# Mutating a nanobody against a MoaD/ThiS family protein

The target was a MoaD/ThiS family protein from a Thermoproteota archaeon: MQRLPKKFEVHLFGRVRDVIKSKKLELEVEGVETLGDLLQHLWKVLSPDARSILFEGKGVLKPFYLIVVEGREVRLPKDLKLRLRDGASLKILPPIGAG

The starting nanobody, numbered sequentially rather than by an antibody scheme, was: QVQLQESGGGLVQAGGSLRLSCAASGNTRSIDYIGWYRQAPGKEREFVAAISRNGSIIYADSVKGRFTISRDNAKNTVYLQMNSLKPEDTAVYYCASPGGDYWGQGTQVTVSS

Predicted structure:
């Protein structure tokens, strides 16, 4: 079973950026086929403070955040199964100003 | 019940390097990611880097290219190689299982100019 890690950039905005002290996270992760998989990885690495801002449960993003994958706005939970390509860039946007 | 013990901190001149170690013991099969977090006096703790059991790696943007995280599963040890150190990197560095379940006691890194 040879799964090569995929590289992702996750761009952060608003309060979560201030708590993490980073505009983006650089990921090289194994076992990520879908958006849901990526969110589980984020949940696993974030501090309790950052988790409480972004997530309402294990890997469950608060519903008022918007995710944009390569320019495509996605709907949760329906789009948790959206497949992510190697090199994909994601934005997690606060509820206002998702422009 | 997992114990995490950091080592390798110290005083180094700007531009220098240090390698931090995090030795994990106990029921280590119950944890996936081990990560590094740092806290300077008067500041909030911030994420630095994390590595999973299968080798997945995540870096904060501020340390990408300067820091390298690695793992030796045979020794249950995670390493943080810190190169091109800056005074801004001065902090207590904590090894932790992400999610806050297990934390080390911290190791001081001081970078002088």
């Amino acid at each position: 079973m040879q799964r090569l890690p995929k590289k992702f950039e996750v761009h952060l905005f608003g309060r979560v950026r201030d708590v993490i002290k980073s505009k983006k996270l650089e990921l090289e992760v194994e076992g990520v086929e879908t958006l849901g998989d990526l969110l589980q990885h984020l949940w696993k690495v974030l501090s309790p403070d950052a988790r409480s801002i972004l997530f309402e449960g294990k890997g469950v993003l608060k519903p008022f955040y918007l995710i944009v994958v390569e320019g495509r706005e996605v709907r949760l939970p329906k789009d948790l199964k959206l497949r992510l390509r190697d090199g994909a860039s994601l934005k997690i946007l606060p509820p206002i100003g998702a422009g | 019940q997992v114990q995490l013990q950091e080592s390798g901190g110290g005083l180094v001149q700007a531009g220098g390097s240090l390698r931090l170690s995090c030795a994990a013991s106990g029921n280590t099969r119950s944890i996936d990611y081990i990560g590094w977090y740092r806290q300077a006096p008067g500041k909030e703790r911030e994420f630095v880097a994390a590595i999973s059991r299968n080798g997945s790696i995540i870096y904060a943007d501020s340390v990408k290219g300067r820091f390298t995280i690695s793992r030796d599963n045979a020794k249950n040890t995670v390493y943080l190689q810190m190169n091109s150190l800056k005074p801004e990197d001065t902090a207590v560095y904590y090894c932790a299982s992400p999610g806050g379940d297990y934390w080390g006691q911290g190791t001081q890194v001081t970078v002088s100019s």

All structures and outcomes described here were predicted by a structural model, and none was verified by experiment.

1. The first design put isoleucine in place of Pro98 and serine in place of Gly99 in the binder's CDR3, where the old pair grazed target Lys44, Val45, Leu46, Pro48 and Arg51. Introduced into the template (the best design so far, here the starting one), they produced a large predicted loss in binding. No reliable pose emerged, and neither mutation could be blamed alone.

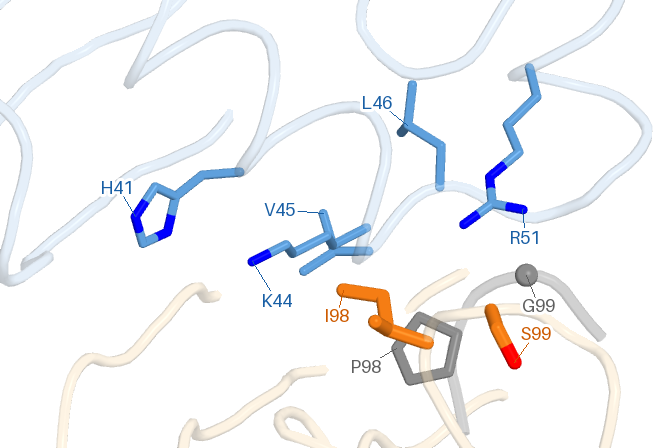
Isoleucine and serine (orange) in place of Pro98 and Gly99 (gray), overlaid on the template pose near target Lys44, Val45, Leu46 and Arg51 (blue). Only one of the repeated predictions is pictured each time, with dashes for its possible hydrogen bonds; the text follows the consensus of the predictions, so the two can differ.

2. Threonine went in place of Gly100, a CDR3 residue with no consistent target contact. With this mutation, binding was expected to be comparable. The threonine found no lasting partner either, which probably explained the tolerance, and the template kept its glycine.

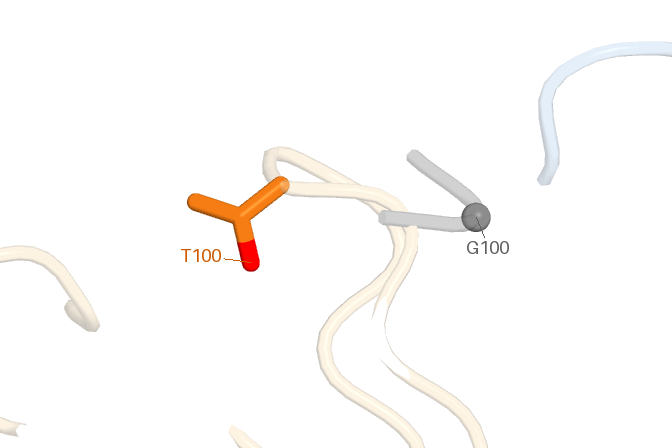
Threonine in place of Gly100, with the binders superimposed and no target residue close enough to draw.

3. In CDR2, phenylalanine went in place of Ser56 and threonine in place of Tyr59. Ser56 had rested against target Val29 and hydrogen-bonded to the Glu30 backbone, while Tyr59 paired backbones with target Glu26. Predicted binding was far down against the template, with no dependable pose. Phenylalanine could not have supplied serine's hydroxyl, though either mutation might have been responsible.

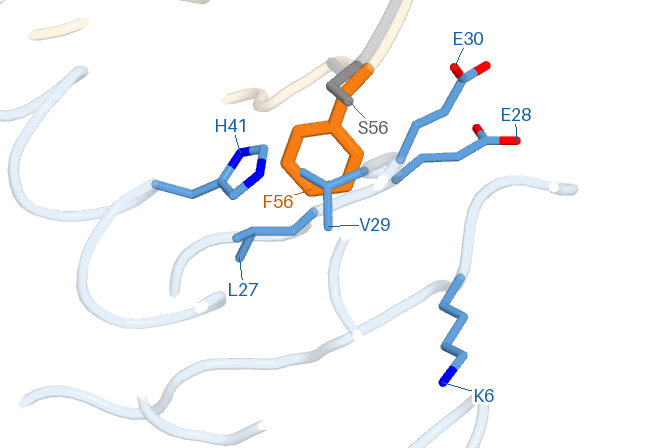
Phenylalanine in place of Ser56, overlaid on the template pose near target Glu28, Val29 and Glu30.

4. Glycine went in place of Pro98, which had only brushed target Lys44, Val45 and Arg51. The mutation produced a large gain in predicted binding, and this design became the template. Gly98 made the same faint contacts, but neighboring Gly99 gained a backbone hydrogen bond with target Leu46. In the binder's framework, Glu44 settled against target Lys21 and Phe47 against target Val45. Removing proline's ring probably freed the loop to fit the target.

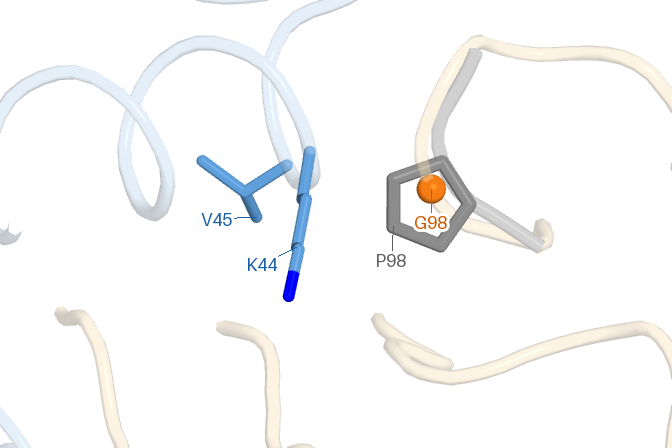
Glycine in place of Pro98, beside target Lys44 and Val45.

5. Serine went in place of both Asp32 in CDR1 and Asn54 in CDR2. Asp32 had formed a salt bridge with target Lys44, whereas Asn54 scarcely reached target Glu30. With both mutations, binding was expected to be much poorer. The model could not place the binder reliably, and the lost charge was a plausible cause, though the pair left this unresolved.

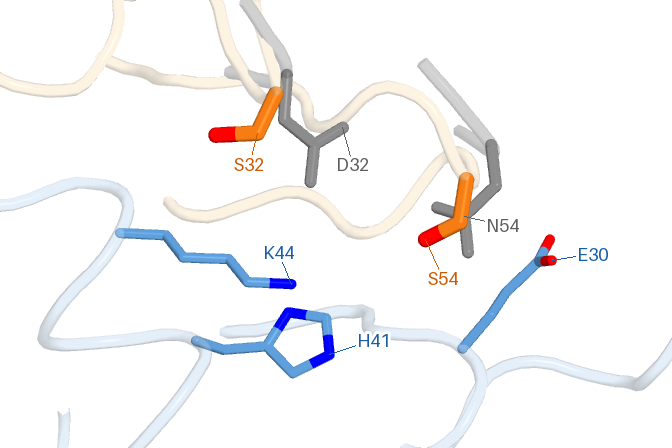
Serines in place of Asp32 and Asn54, overlaid on the template pose near target Glu30, His41 and Lys44.

6. This design put tryptophan in place of Asp32, the binder's charged partner for Lys44 on a target helix. Modelled binding fell far below the template's, and no convincing complex formed. A bulky, neutral ring presumably could not stand in for the salt bridge.

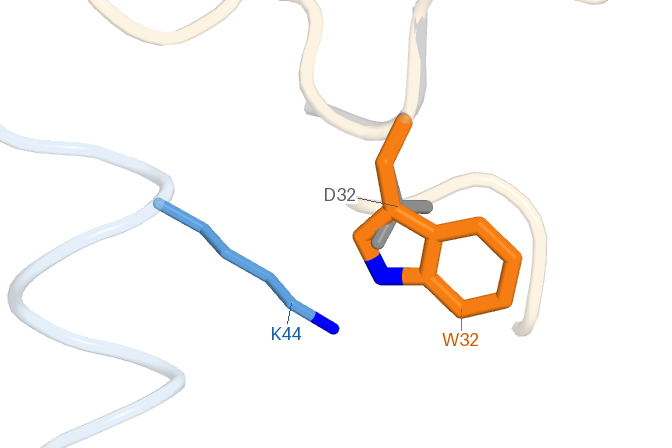
Tryptophan in place of Asp32, overlaid on the template pose beside target Lys44.

7. Isoleucine went in place of Gly98, which lay lightly against target Lys44, Val45 and Arg51. Introduced into the template, it produced a large predicted loss in binding. The pose became uncertain, perhaps because a branched side chain restricted the CDR3 backbone, as proline may have done.

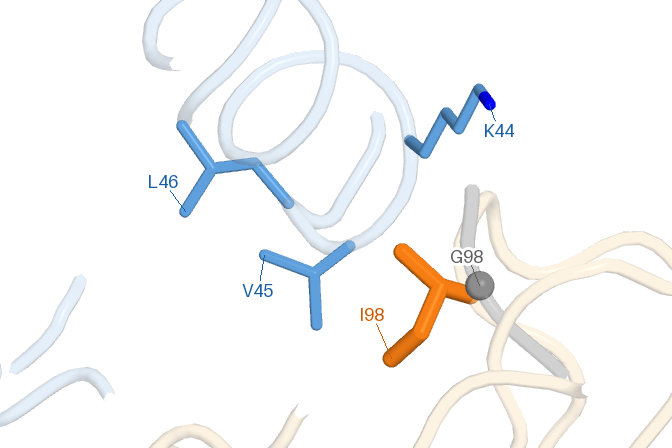
Isoleucine in place of Gly98, overlaid on the template pose near target Lys44, Val45 and Leu46.

8. Glutamine went in place of Ser56, the CDR2 residue touching target Val29 and bonding to the Glu30 backbone. With this mutation, binding was expected to be much poorer, and the binder had no trustworthy pose. Glutamine can also form hydrogen bonds, so its greater length was the likelier problem.

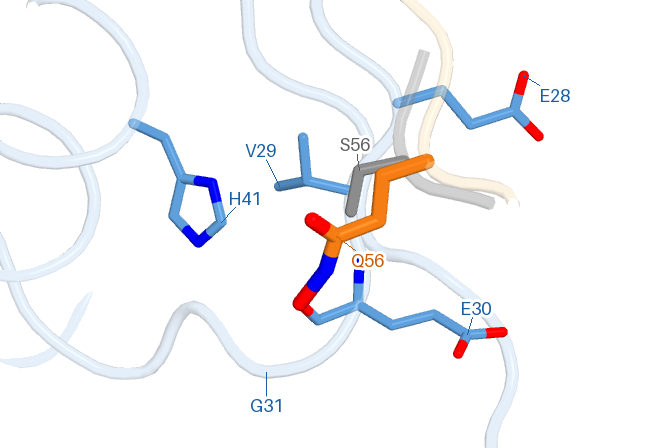
Glutamine in place of Ser56, near target Glu28, Val29 and Glu30.

9. Valine went in place of Asp32, the CDR1 residue paired with target Lys44. Computed binding was sharply down against the template, with no settled pose. Serine, tryptophan and valine differed widely in size but all lacked the negative charge, suggesting that charge mattered here.

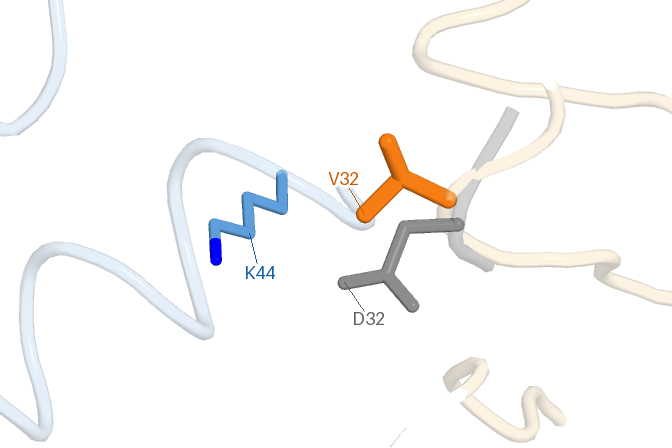
Valine in place of Asp32, overlaid on the template pose beside target Lys44.

10. In CDR2, serine went in place of Asn54, which grazed target Glu30, and threonine in place of Ile57, which paired backbones with target Glu28. Together they produced a gain in predicted binding, and both entered the template. The contacts stayed the same and did not explain the gain, nor could either mutation take the credit alone. The tolerance of Ser54 here did point toward the loss of Asp32 as the trouble in design 5.

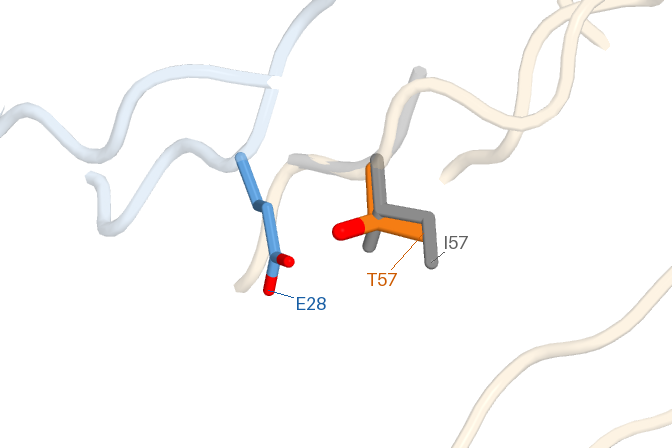
Threonine in place of Ile57, beside target Glu28.

11. Also in CDR2, tyrosine went in place of Ala50, which just reached target Val45, and histidine in place of Ser56, the partner of target Val29 and Glu30. With both, binding was expected to be much poorer. No reliable pose remained, and either ring might have crowded a spot that had held a small residue.

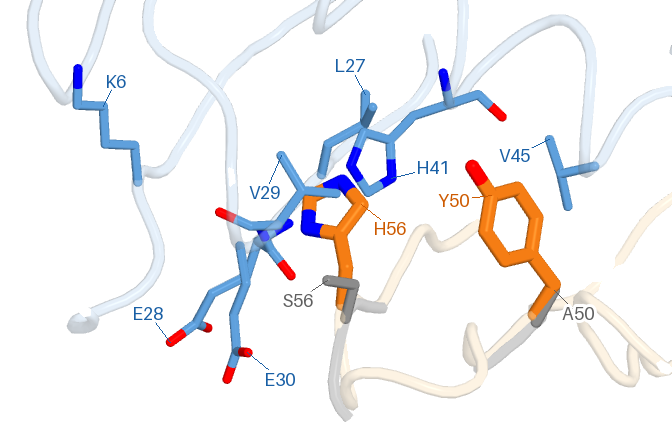
Tyrosine and histidine in place of Ala50 and Ser56, overlaid on the template pose near target Val29, Glu30 and Val45.

12. Histidine went in place of Tyr33 in CDR1, and serine in place of Ala50. Tyr33 had hydrogen-bonded to target His41 and leaned on Lys44 and Val45 of the same helix, while Ala50 skimmed that valine. Predicted binding was far down against the template, and the binder's placement was unclear. The shorter histidine may have failed to span tyrosine's contacts, but the serine's share could not be separated.

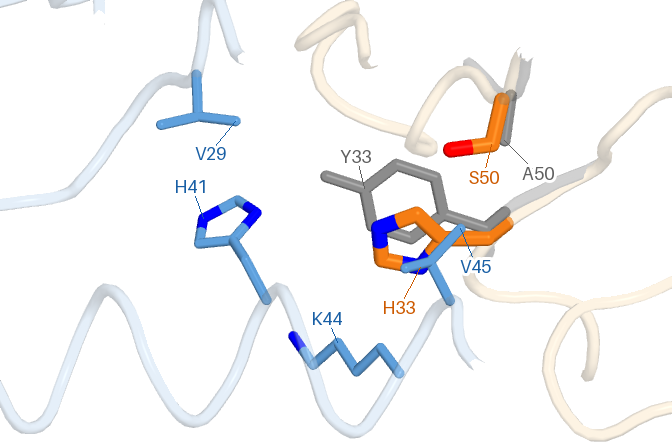
Histidine and serine in place of Tyr33 and Ala50, overlaid on the template pose near target His41, Lys44 and Val45.

13. Glutamine went in place of Gly98, the CDR3 residue brushing target Lys44, Val45 and Arg51. It produced a large loss in modelled binding and left no dependable pose. A flexible, polar side chain thus fared like isoleucine, so neither branching nor greasiness seemed the whole explanation.

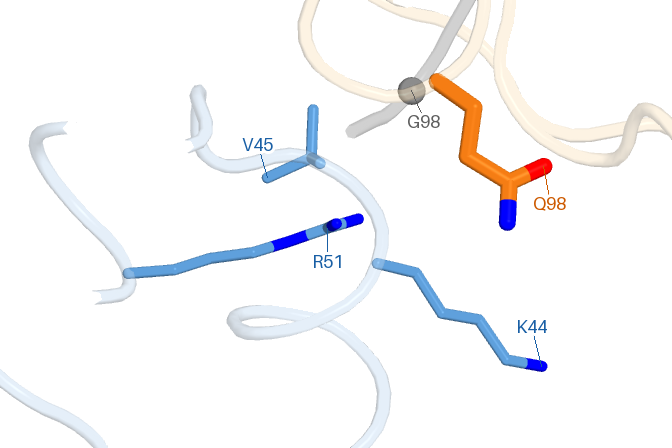
Glutamine in place of Gly98, near target Lys44, Val45 and Arg51.

14. Tyrosine went in place of Gly98, again at the light contact with target Lys44, Val45 and Arg51. With this mutation, binding was expected to be much poorer, and the model found no convincing arrangement. The loop probably needed glycine's small size, its backbone freedom, or both.

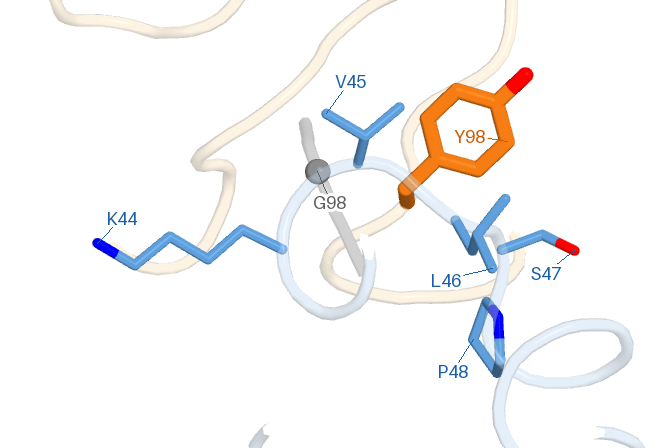
Tyrosine in place of Gly98, near target Lys44, Val45, Leu46 and Pro48.

15. Leucine went in place of Gly99, whose backbone hydrogen-bonded to those of target Lys44 and Leu46. Predicted binding dropped far below the template's, without a reliable pose. Such a close approach of backbones probably left little room for leucine.

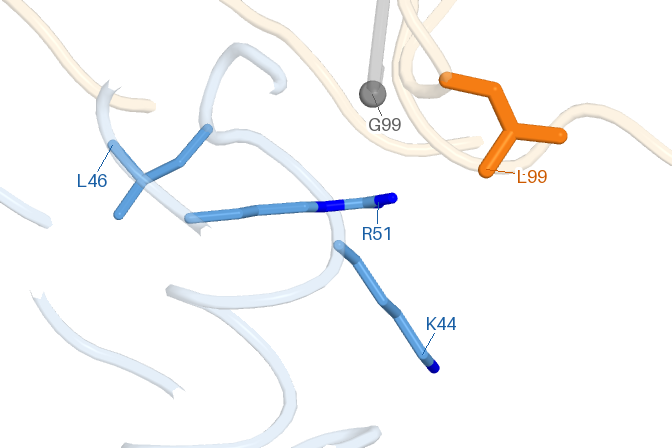
Leucine in place of Gly99, overlaid on the template pose near target Lys44, Leu46 and Arg51.

16. Glycine went in place of Ser56, removing the side chain that met target Val29 and the Glu30 backbone. Introduced into the template, it produced a predicted loss in binding, though a smaller one than glutamine had. Gly56 only skimmed target Glu28 and Val29, and the hydrogen bond was gone. Serine apparently offered both a compact fit and a useful hydroxyl.

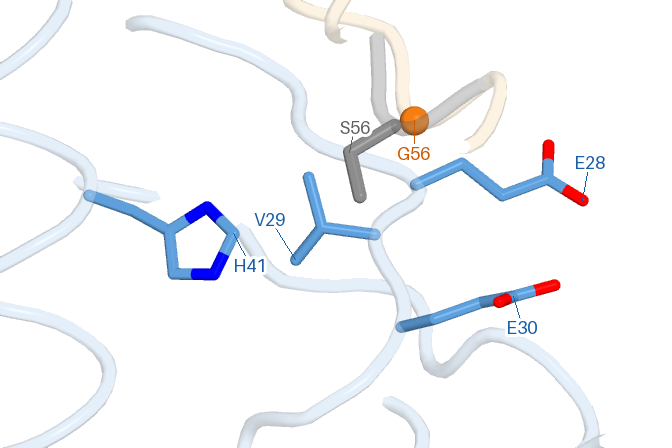
Glycine in place of Ser56, near target Glu28, Val29 and Glu30.

17. Arginine went in place of Tyr59, the CDR2 residue pairing backbones with Glu26 on a target strand. Predicted binding was up against the template, and the mutation was kept. The backbone bond persisted, and binder Asp61 gained a salt bridge with target Lys24. Arginine formed no salt bridge with the target itself, but its charge may have eased the repulsion between binder Asp61 and target Glu26.

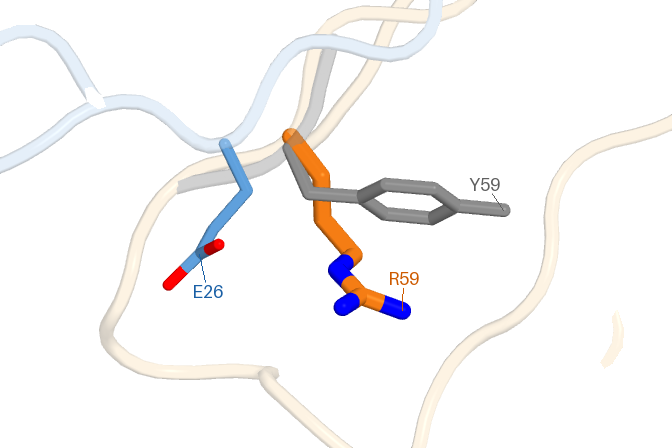
Arginine in place of Tyr59, beside target Glu26.

Design 17 was the best overall, with predicted binding far better than at the start. It carried Ser54, Thr57, Arg59 and Gly98: QVQLQESGGGLVQAGGSLRLSCAASGNTRSIDYIGWYRQAPGKEREFVAAISRSGSTIRADSVKGRFTISRDNAKNTVYLQMNSLKPEDTAVYYCASGGGDYWGQGTQVTVSS

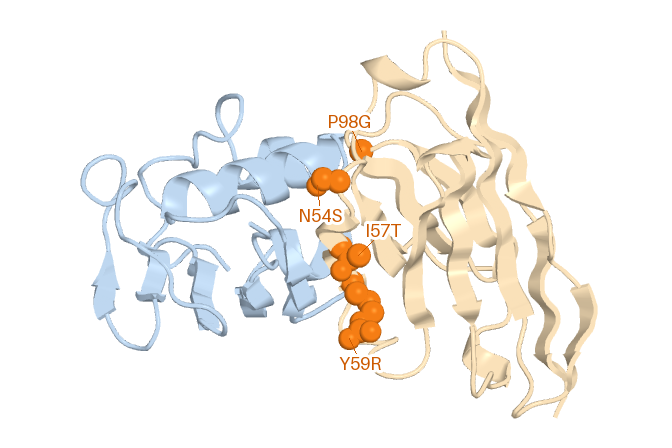
The final complex, with the target pale blue, the binder pale orange and the mutated side chains as orange spheres.

Against this target, the predictions favored a binder that paired its backbone with the strand from target Lys24 to Glu28, through binder positions 57, 59 and 61. Threonine suited 57, at least alongside Ser54, and arginine suited 59. Hydrophobic binder residues Phe47 and Ile58 between them covered target Leu25, Leu27 and Val45, while binder Tyr33 offered a ring and a hydroxyl to the helix. Binder Glu44, Asp61 and Lys64 formed salt bridges with target Lys21, Lys24 and Glu26, respectively, although these framework positions were never varied.

The clearest predicted preferences on the binder were for serine at 56, glycine at 98 and 99, and aspartate at 32, even though its salt bridge was not among the final design's main contacts. The model disfavored neutral residues at 32, either enlarging or removing the side chain at 56, and every side chain tried at 98 or 99, where CDR3 appeared to need a close approach to the target's backbone.